Nanobody design against a stress-response A/B barrel domain-containing protein

The target is a stress-response A/B barrel domain-containing protein.

Target sequence: MIRHIVFFTVPEENRDAVRKGLSGLTAIPHALKLEIGENVKKDQWGNSVDFIVYGEFENEAALAAYKADPAYDLSTRTVKPLRETRVAADFNSDTAVKAPIR

Starting nanobody, numbered sequentially along the chain: EVQLVESGGGLVQPGGSLTLSCAASGFTISDYSLAWYRQAPGKKRELVAGVLDFGITVYMDSVKGRFTISRDNAKNSVYLQMNSLRAEDTAVYYCAALRAGYYGPAVMYWGQGTLVTVSS

Predicted structure:
Amino acid sequence: MIRHIVFFTVPEENRDAVRKGLSGLTAIPHALKLEIGENVKKDQWGNSVDFIVYGEFENEAALAAYKADPAYDLSTRTVKPLRETRVAADFNSDTAVKAPIR
Amino acid sequence: EVQLVESGGGLVQPGGSLTLSCAASGFTISDYSLAWYRQAPGKKRELVAGVLDFGITVYMDSVKGRFTISRDNAKNSVYLQMNSLRAEDTAVYYCAALRAGYYGPAVMYWGQGTLVTVSS
């Protein structure tokens, strides 16, 4: 399983537009789970992330299909000129060090 | 039944103009982001222009200044005004409507496409 995590920082005046632009990603099939989150806790250093895209994909092919979806293109073209930074990471959950299931 | 029906495609010479129309039925477009996509033979479908439910418009770089997307919620329709057409604009053009999960179930609807041919 691939976990797909993207962080965005966004100027205050653009947050409503970015929230709506990212929300379009939820129309894309291929993910086992896809969530658009707003950061609930500010970093004490003032470099807090504003929005999080969190996705779970069965494999790399599913992630690639998600990124190739027409709705993905619309979302990224909407968000890119409105955001400041984007940091993305993908990791394979099957090889991650995990705590015991509770 | 939900439908998007495109019209206005046809044959046009380089430098000419066309207006594409897309009429929605079975839903109201007011809560939707609307877009035009196109697909040329042997190429992947690409976003041409979009108008979001909050009014922001987006365009692919190659059509900026030549194409204008607009919506008319009262007529339940979206339009693409295409000016200064070039041979590379030849494609099947598709209307699409997207409602994000924020307003209810996430869904994307597609039209059947309308052919635009730009040729001397």

Every structure and binding effect described here is a computational prediction rather than a measurement.

1. The first design combines L52T in CDR2 with L98Y, A100S and Y102F in CDR3. Binder Leu52 rests on target Thr78, Leu98 on target Gly24, and Ala100 and Tyr102 on target Ser23. Carrying these mutations, the modelled complex appears far less stable than the starting one. No reliable pose emerges, so the cause cannot be located, and the starting design stays.

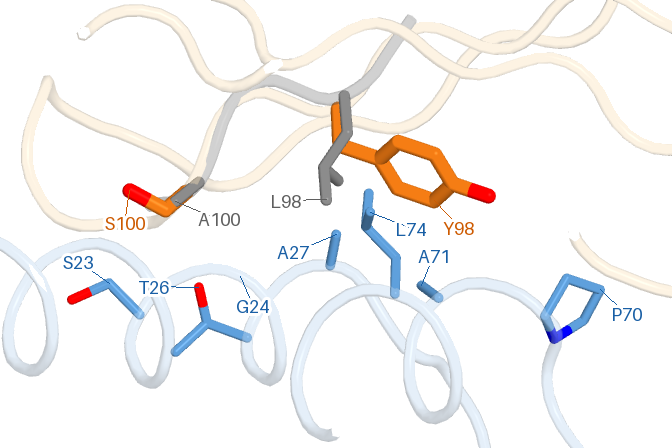
L98Y and A100S near target Ser23, Gly24, Ala27 and Leu74, with old side chains gray, new ones orange and target residues blue. Each close-up shows one of several predicted models, with close polar atoms joined by dashes; only those that persist from model to model count as bonds in the text.

2. V107Q changes a CDR3 valine that only grazes target Ala27. The predicted verdict is stabilizing for binding. Gln107 is just as peripheral, while binder Tyr103 loses its hydrogen bond to target Lys20 and Met108 its packing on target Ala71. These contacts do not explain the gain. V107Q is carried forward.

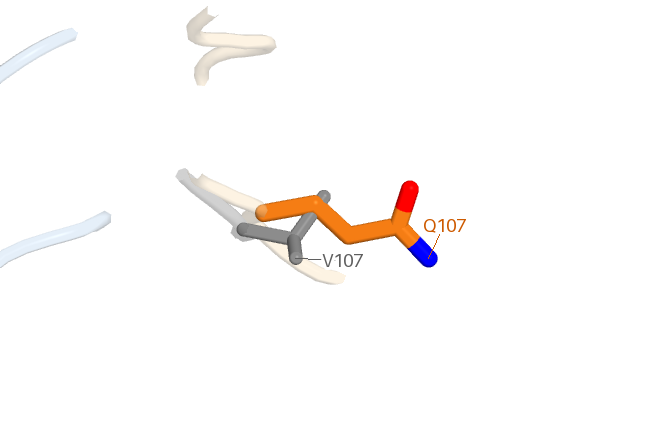
V107Q, with no target residue near enough to draw.

3. A106S and M108W alter CDR3, where Ala106 lies against target Thr26 and Ala27, and Met108 skims target Pro70 and Ala71. With this pair, predicted association seems to deteriorate sharply, and neither is kept. Ser106 hydrogen-bonds to target Thr26 and Trp108 packs against target Ala71 and Leu74, but binder Leu98 loses target Ala27. The added bulk may shift the loop, a reminder that new contacts need not mean a better fit.

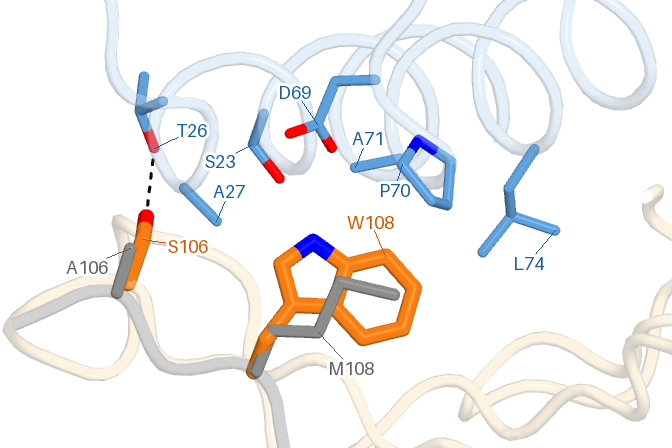
A106S and M108W near target Thr26, Ala27, Ala71 and Leu74.

4. A100N and G101T replace neighbours in CDR3. Ala100 contacts target Ser23, and the Gly101 backbone hydrogen-bonds to target Thr26. The computed outcome for engagement of the target is a loss, so both are dropped. Asn100 bonds to the backbone of target Lys20, but Thr101 has no lasting contact. Glycine permits backbone angles that other residues resist, and this loop may need them.

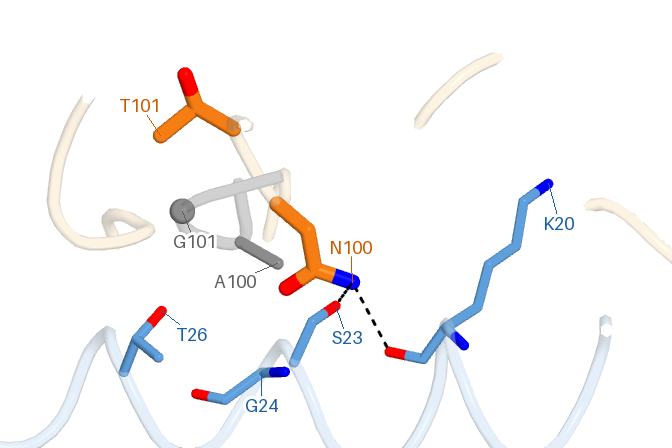
A100N and G101T near target Lys20, Ser23, Gly24 and Thr26.

5. S33T, G50N, Y59R and G101K span all three CDRs. Binder Ser33 and Gly50 brush target Leu74, Tyr59 brushes target Arg77, and Gly101 bonds to target Thr26. This design's affinity is estimated to be far lower than that of the best design so far. Its placement on the target is uncertain, leaving no single mutation to blame, and the set is discarded.

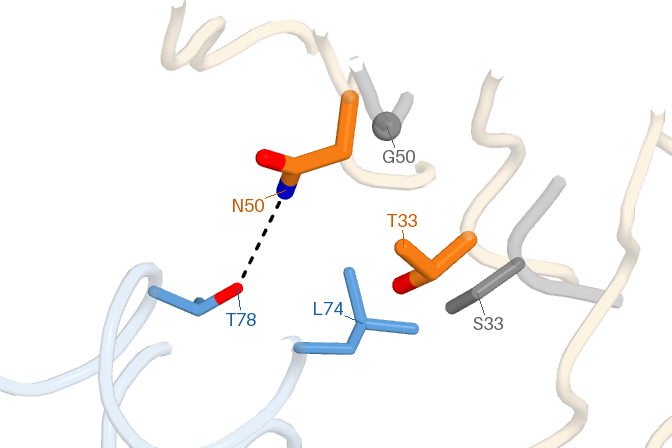
G50N and S33T near target Leu74 and Thr78.

6. L98M alone changes the CDR3 leucine nestled against target Gly24, Ala27 and Ala71. It would seem that this leaves predicted affinity much lower, so leucine stays. Met98 keeps target Gly24 and Ala27 but trades Ala71 for Leu74. Both side chains are hydrophobic, which suggests that shape matters: branched leucine may fit this surface of small residues better than a long, flexible methionine.

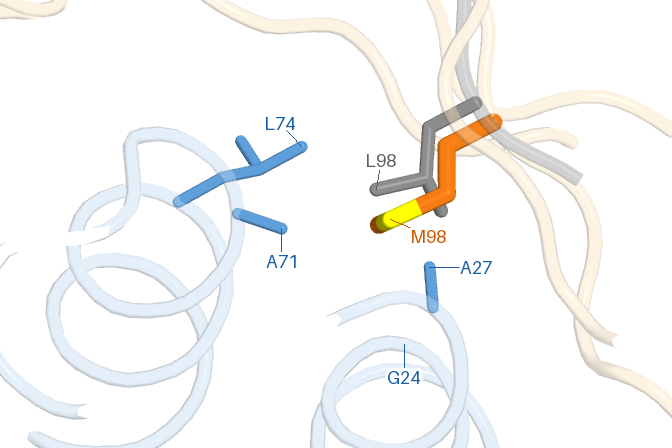
L98M among target Gly24, Ala27, Ala71 and Leu74.

7. Y59Q in CDR2 and Y103T in CDR3 remove tyrosines that lightly touch target Arg77 and Lys20, respectively. Carrying both, the modelled complex appears far less stable than the best design so far, which stands. Gln59 remains marginal and Thr103 makes no steady contact. Elsewhere some packing is gained, but binder Val58, Leu98 and Ala100 lose target Thr78, Ala27 and Ser23, respectively. One or both rings may support the interface indirectly.

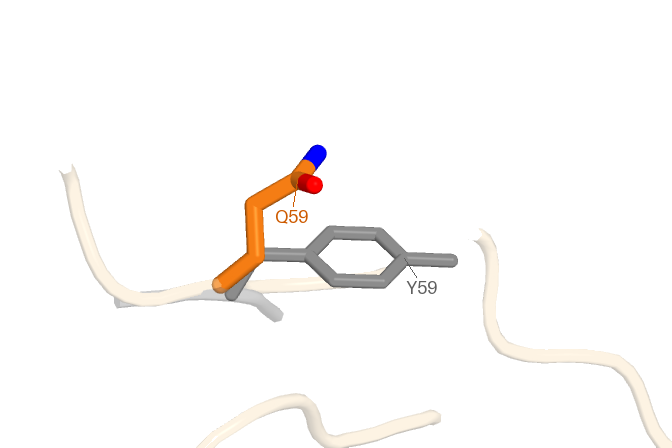
Y59Q, with no target residue within drawing range.

8. Y59Q now accompanies A100T, G101L and M108Y. Binder Ala100 and Gly101 engage target Ser23 and Thr26, while Tyr59 skirts target Arg77 and Met108 skirts target Pro70 and Ala71. The computed verdict is strongly destabilizing for binding, and nothing is retained. The prediction settles on no dependable arrangement, so the individual effects cannot be separated.

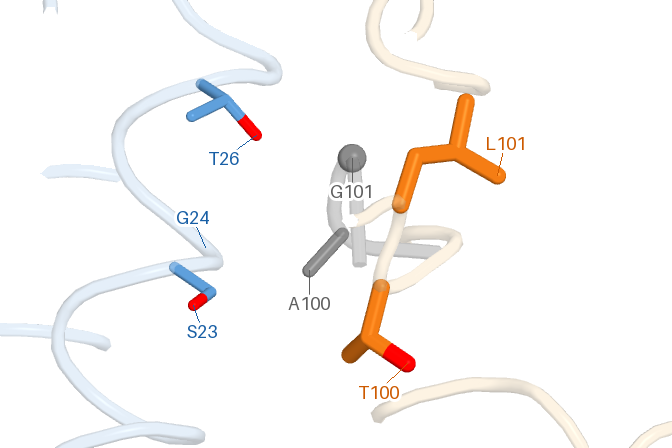
A100T and G101L overlaid on the earlier pose, near target Ser23, Gly24 and Thr26.

9. A106Y and M108F put aromatic rings into CDR3, where Ala106 meets target Thr26 and Ala27, and Met108 just reaches target Pro70 and Ala71. With these mutations, predicted association seems to deteriorate greatly, and they are set aside. There is no trustworthy pose to inspect. As in design 3, both positions grow together, so crowding is plausible at either.

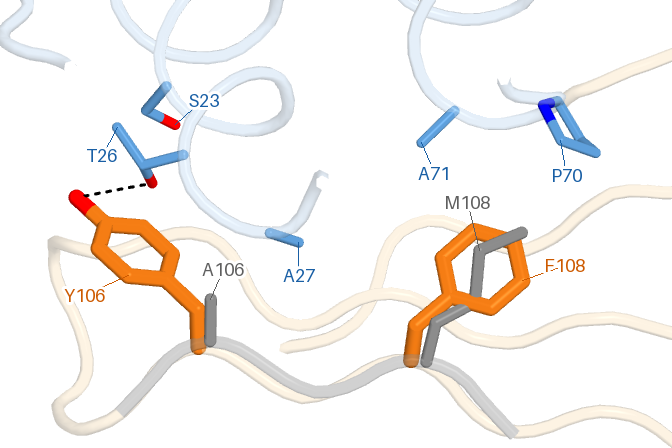
A106Y and M108F near target Thr26, Ala27, Pro70 and Ala71.

10. G101L by itself replaces the glycine whose backbone bonds to target Thr26. The predicted outcome for engagement is a large loss, and glycine stays. Leu101 lacks that bond and only grazes target Ser23, while binder Ala106 loses target Thr26 and Leu98 loses target Ala27. This isolated mutation supports the inference from design 4 that a side chain here disturbs how CDR3 sits.

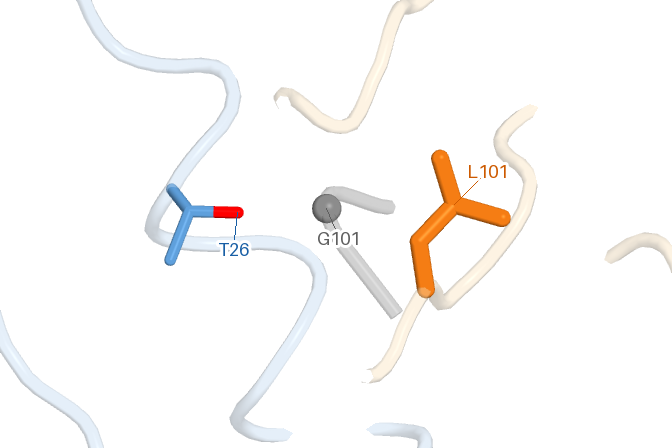
G101L beside target Thr26.

11. I56T and Y59D in CDR2 join L98S and G101Y in CDR3. Ile56 borders target Ala17 and Leu82, and Tyr59 borders target Arg77; Leu98 covers target Gly24, Ala27 and Ala71, and Gly101 bonds to target Thr26. Affinity is estimated to be far lower than that of the best design so far, and none is adopted. No clear pose forms, though positions 98 and 101, each sensitive alone, are likely contributors.

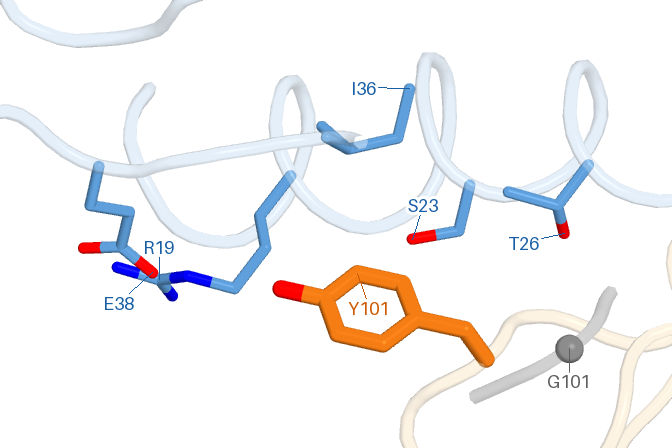
G101Y near target Arg19, Ser23 and Thr26.

12. I56T is next made alone, changing the isoleucine at the fringe of target Ala17 and Leu82. It would seem that the mutation leaves computed affinity lower, so isoleucine remains. Thr56 touches the same residues just as faintly, and the contacts offer no explanation. A smaller, more polar side chain may be less suited to these nonpolar neighbours.

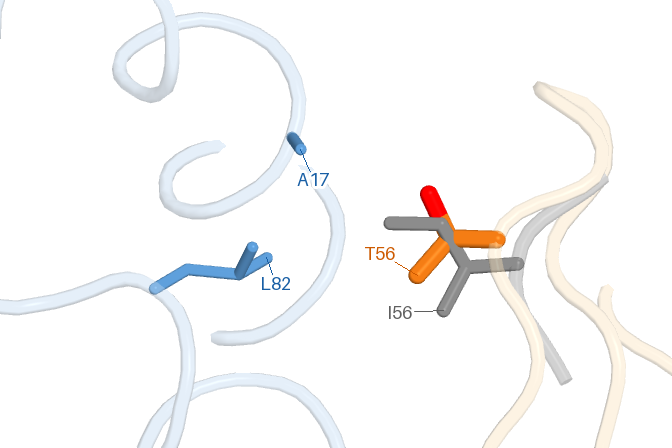
I56T near target Ala17 and Leu82.

13. G50K in CDR2 is paired with M108F in CDR3. Gly50 scarcely meets target Leu74, and Met108 lies loosely by target Pro70 and Ala71. Carrying this pair, the predicted complex appears much less stable than the best design so far, and both are dropped. The binding geometry is unresolved. A long, charged lysine may lack room, but Phe108, also present in design 9, could equally be responsible.

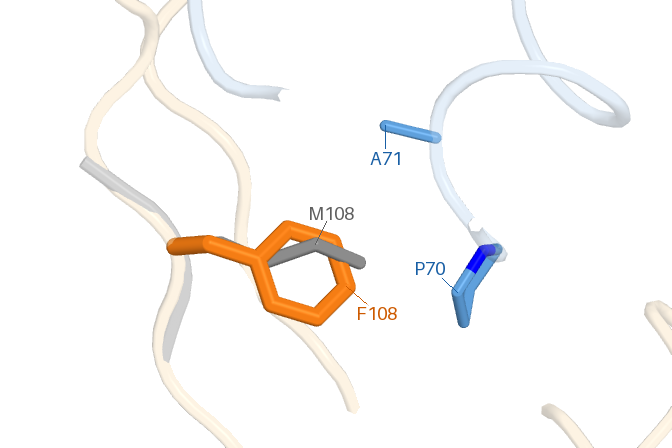
M108F overlaid on the earlier pose, beside target Pro70 and Ala71.

14. F54K, I56L and V58Q rework CDR2, alongside G101S. Phe54 lies on target Ala17 and Lys20, Ile56 grazes target Ala17 and Leu82, Val58 contacts target Arg77 and Thr78, and Gly101 bonds to target Thr26. The predicted verdict is heavily destabilizing for binding, and the set is rejected. With no credible pose, lost hydrophobic packing and the missing glycine are only possible causes.

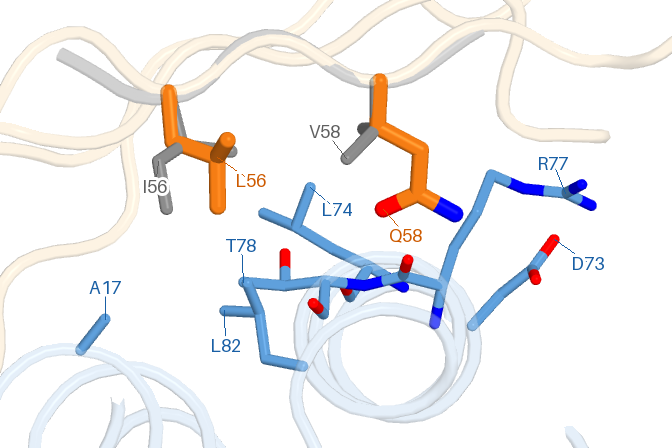
V58Q and I56L overlaid on the earlier pose, near target Ala17, Arg77, Thr78 and Leu82.

15. L52T and A100S each introduce a hydroxyl group. Binder Leu52 currently rests against target Leu74 and Thr78, and Ala100 against target Ser23. The computed outcome for engagement is an improvement, and both are carried forward. Thr52 keeps target Thr78, Ser100 touches the target only lightly, binder Ala35 and Leu98 gain target Leu74, and Ile56 gains target Leu82. The smaller residue at 52 may let its neighbours settle closer, although neither mutation is isolated. Both appear in design 1, which points to L98Y or Y102F as the trouble there, though that design also lacks V107Q.

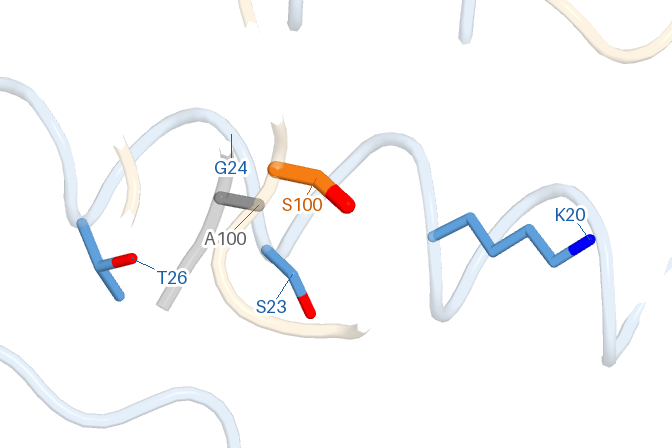
A100S near target Lys20, Ser23, Gly24 and Thr26.

16. D53L in CDR2 comes with L98Y, S100G and G101S. Asp53 and Ser100 both skim target Lys20, Leu98 now covers target Gly24, Ala71 and Leu74, and Gly101 now bonds backbone to backbone with target Ser23. With these mutations, modelled association seems to deteriorate severely, and none is kept. No pose is convincing, but the result agrees with the earlier sensitivity at 98 and 101.

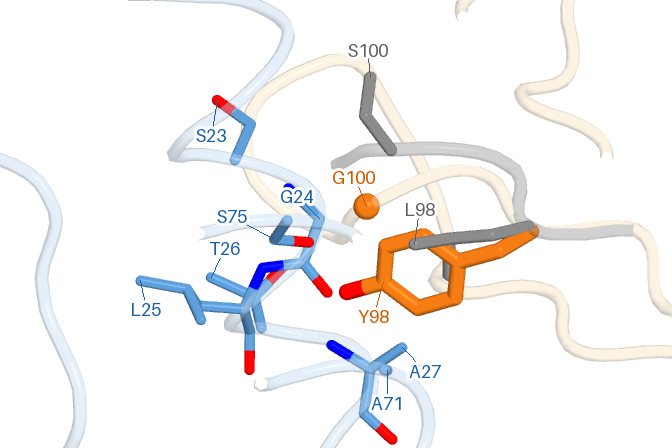
L98Y and S100G overlaid on the earlier pose, near target Ser23, Gly24, Ala27 and Ala71.

17. T52Y and F54W enlarge CDR2 residues, while Y103N and A106N put amides into CDR3. Thr52 contacts target Thr78; Phe54, target Ala17, Lys20 and Leu82; and Ala106, target Thr26 and Ala27. Tyr103 again hydrogen-bonds to target Lys20. Affinity is estimated to be far below that of the best design so far, which is retained. Crowding in CDR2 is conceivable, but there is no reliable structure to confirm it.

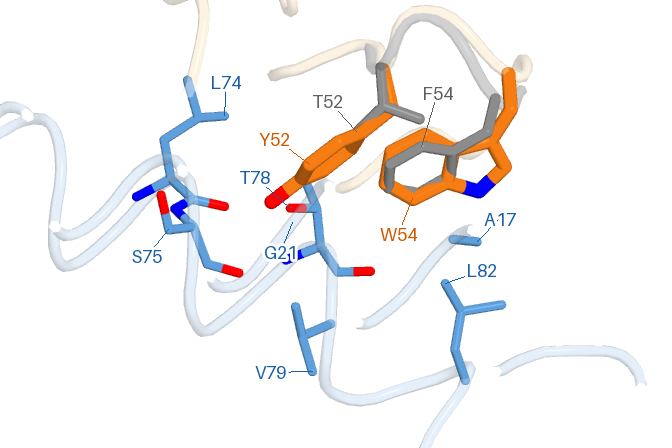
F54W and T52Y overlaid on the earlier pose, near target Ala17, Leu74, Thr78 and Leu82.

18. F54T, V58D, L98T and G101T make CDR2 and CDR3 more polar. Binder Phe54, Val58 and Leu98 cover a surface including target Ala17, Leu82, Thr78 and Leu74, and Gly101 bonds to target Ser23. It would seem that these mutations leave predicted affinity far lower, and they are discarded. The binder finds no definite placement, plausibly because it gives up hydrophobic packing and the glycine together.

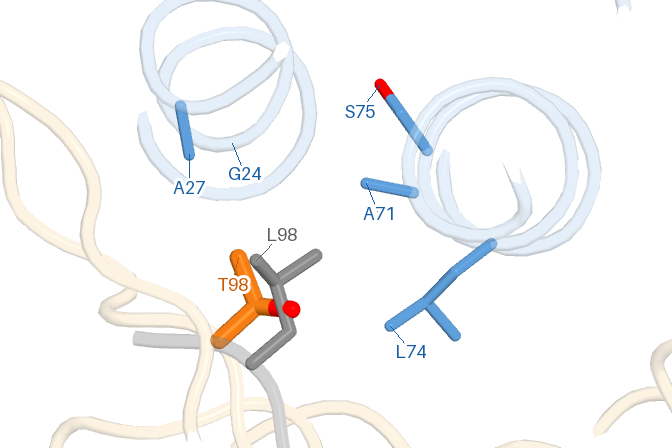
L98T among target Gly24, Ala27, Ala71 and Leu74.

19. S33T in CDR1 joins Y103D, P105R and Q107T in CDR3. Ser33 brushes target Leu74, Tyr103 packs against and bonds to target Lys20, Pro105 has no persistent contact, and Gln107 grazes target Ala27. Carrying these mutations, the modelled complex appears more stable than the best design so far, and all are kept. Thr33 packs against target Leu74, Asp103 and Arg105 make no steady contact, and Thr107 stays peripheral. Target Lys20 instead gains a hydrogen bond with the backbone of binder Asp31 and packing from binder Asp53. The extra methyl group at 33 or the new partners for the lysine may help, but no mutation can be credited alone.

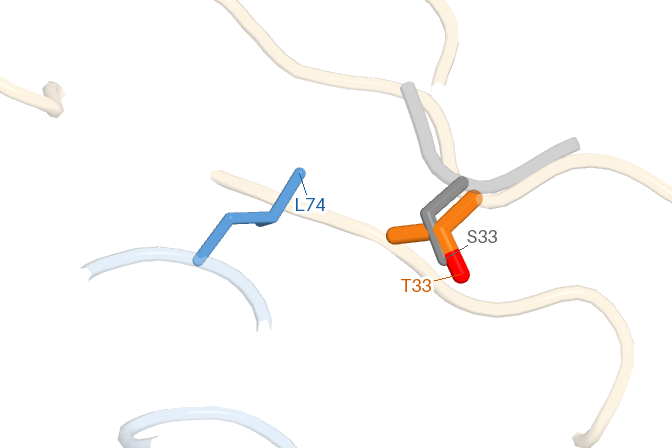
S33T beside target Leu74.

Design 19 is the best overall. It carries S33T, L52T, A100S, Y103D, P105R and V107T relative to the start, is predicted to bind far better, and has a confidently modelled interface.

Final sequence: EVQLVESGGGLVQPGGSLTLSCAASGFTISDYTLAWYRQAPGKKRELVAGVTDFGITVYMDSVKGRFTISRDNAKNSVYLQMNSLRAEDTAVYYCAALRSGYDGRATMYWGQGTLVTVSS

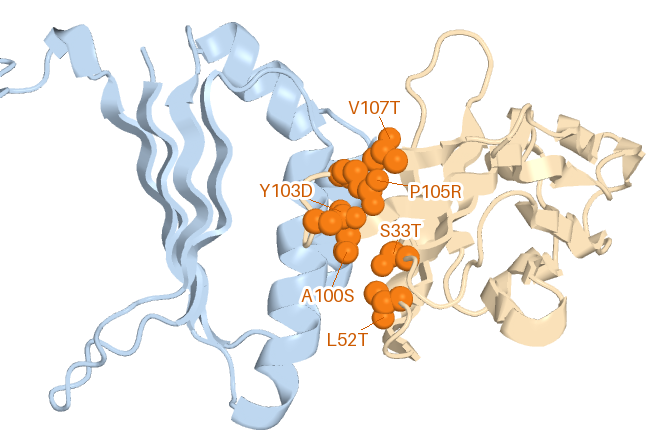
The whole final complex, with the target pale blue, the binder pale orange and side chains that differ from the start as orange spheres.

The predictions favor a binder that covers this target's helices with closely fitted, mostly nonpolar side chains. Leucine is preferred at binder position 98, against target Gly24, Ala71 and Leu74, where even methionine fares much worse. Binder Thr33, Ala35 and Leu47 also surround target Leu74, while Tyr37, Met108 and Trp110 meet target Pro70. In CDR2, aromatic Phe54 lies over target Asp16, Ala17 and Lys20, Ile56 is favored over threonine beside target Leu82, and compact Thr52 and Val58 meet target Thr78. Binder positions 35, 37, 47 and 110 are never varied, so their preferences remain unknown.

Among polar contacts, the predictions favor glycine at 101, its backbone bonded to target Ser23. In the final model, target Lys20 forms a salt bridge with binder Asp53 and hydrogen bonds with binder Asp31 and Tyr102.

The clearest changes to avoid are replacements of binder Leu98 and Gly101. Enlarging binder positions 106 and 108 together, or making 54 and 58 polar, is also disfavored, though that evidence comes only from combined mutations. The predicted gains come from designs that keep this core and adjust the residues around it.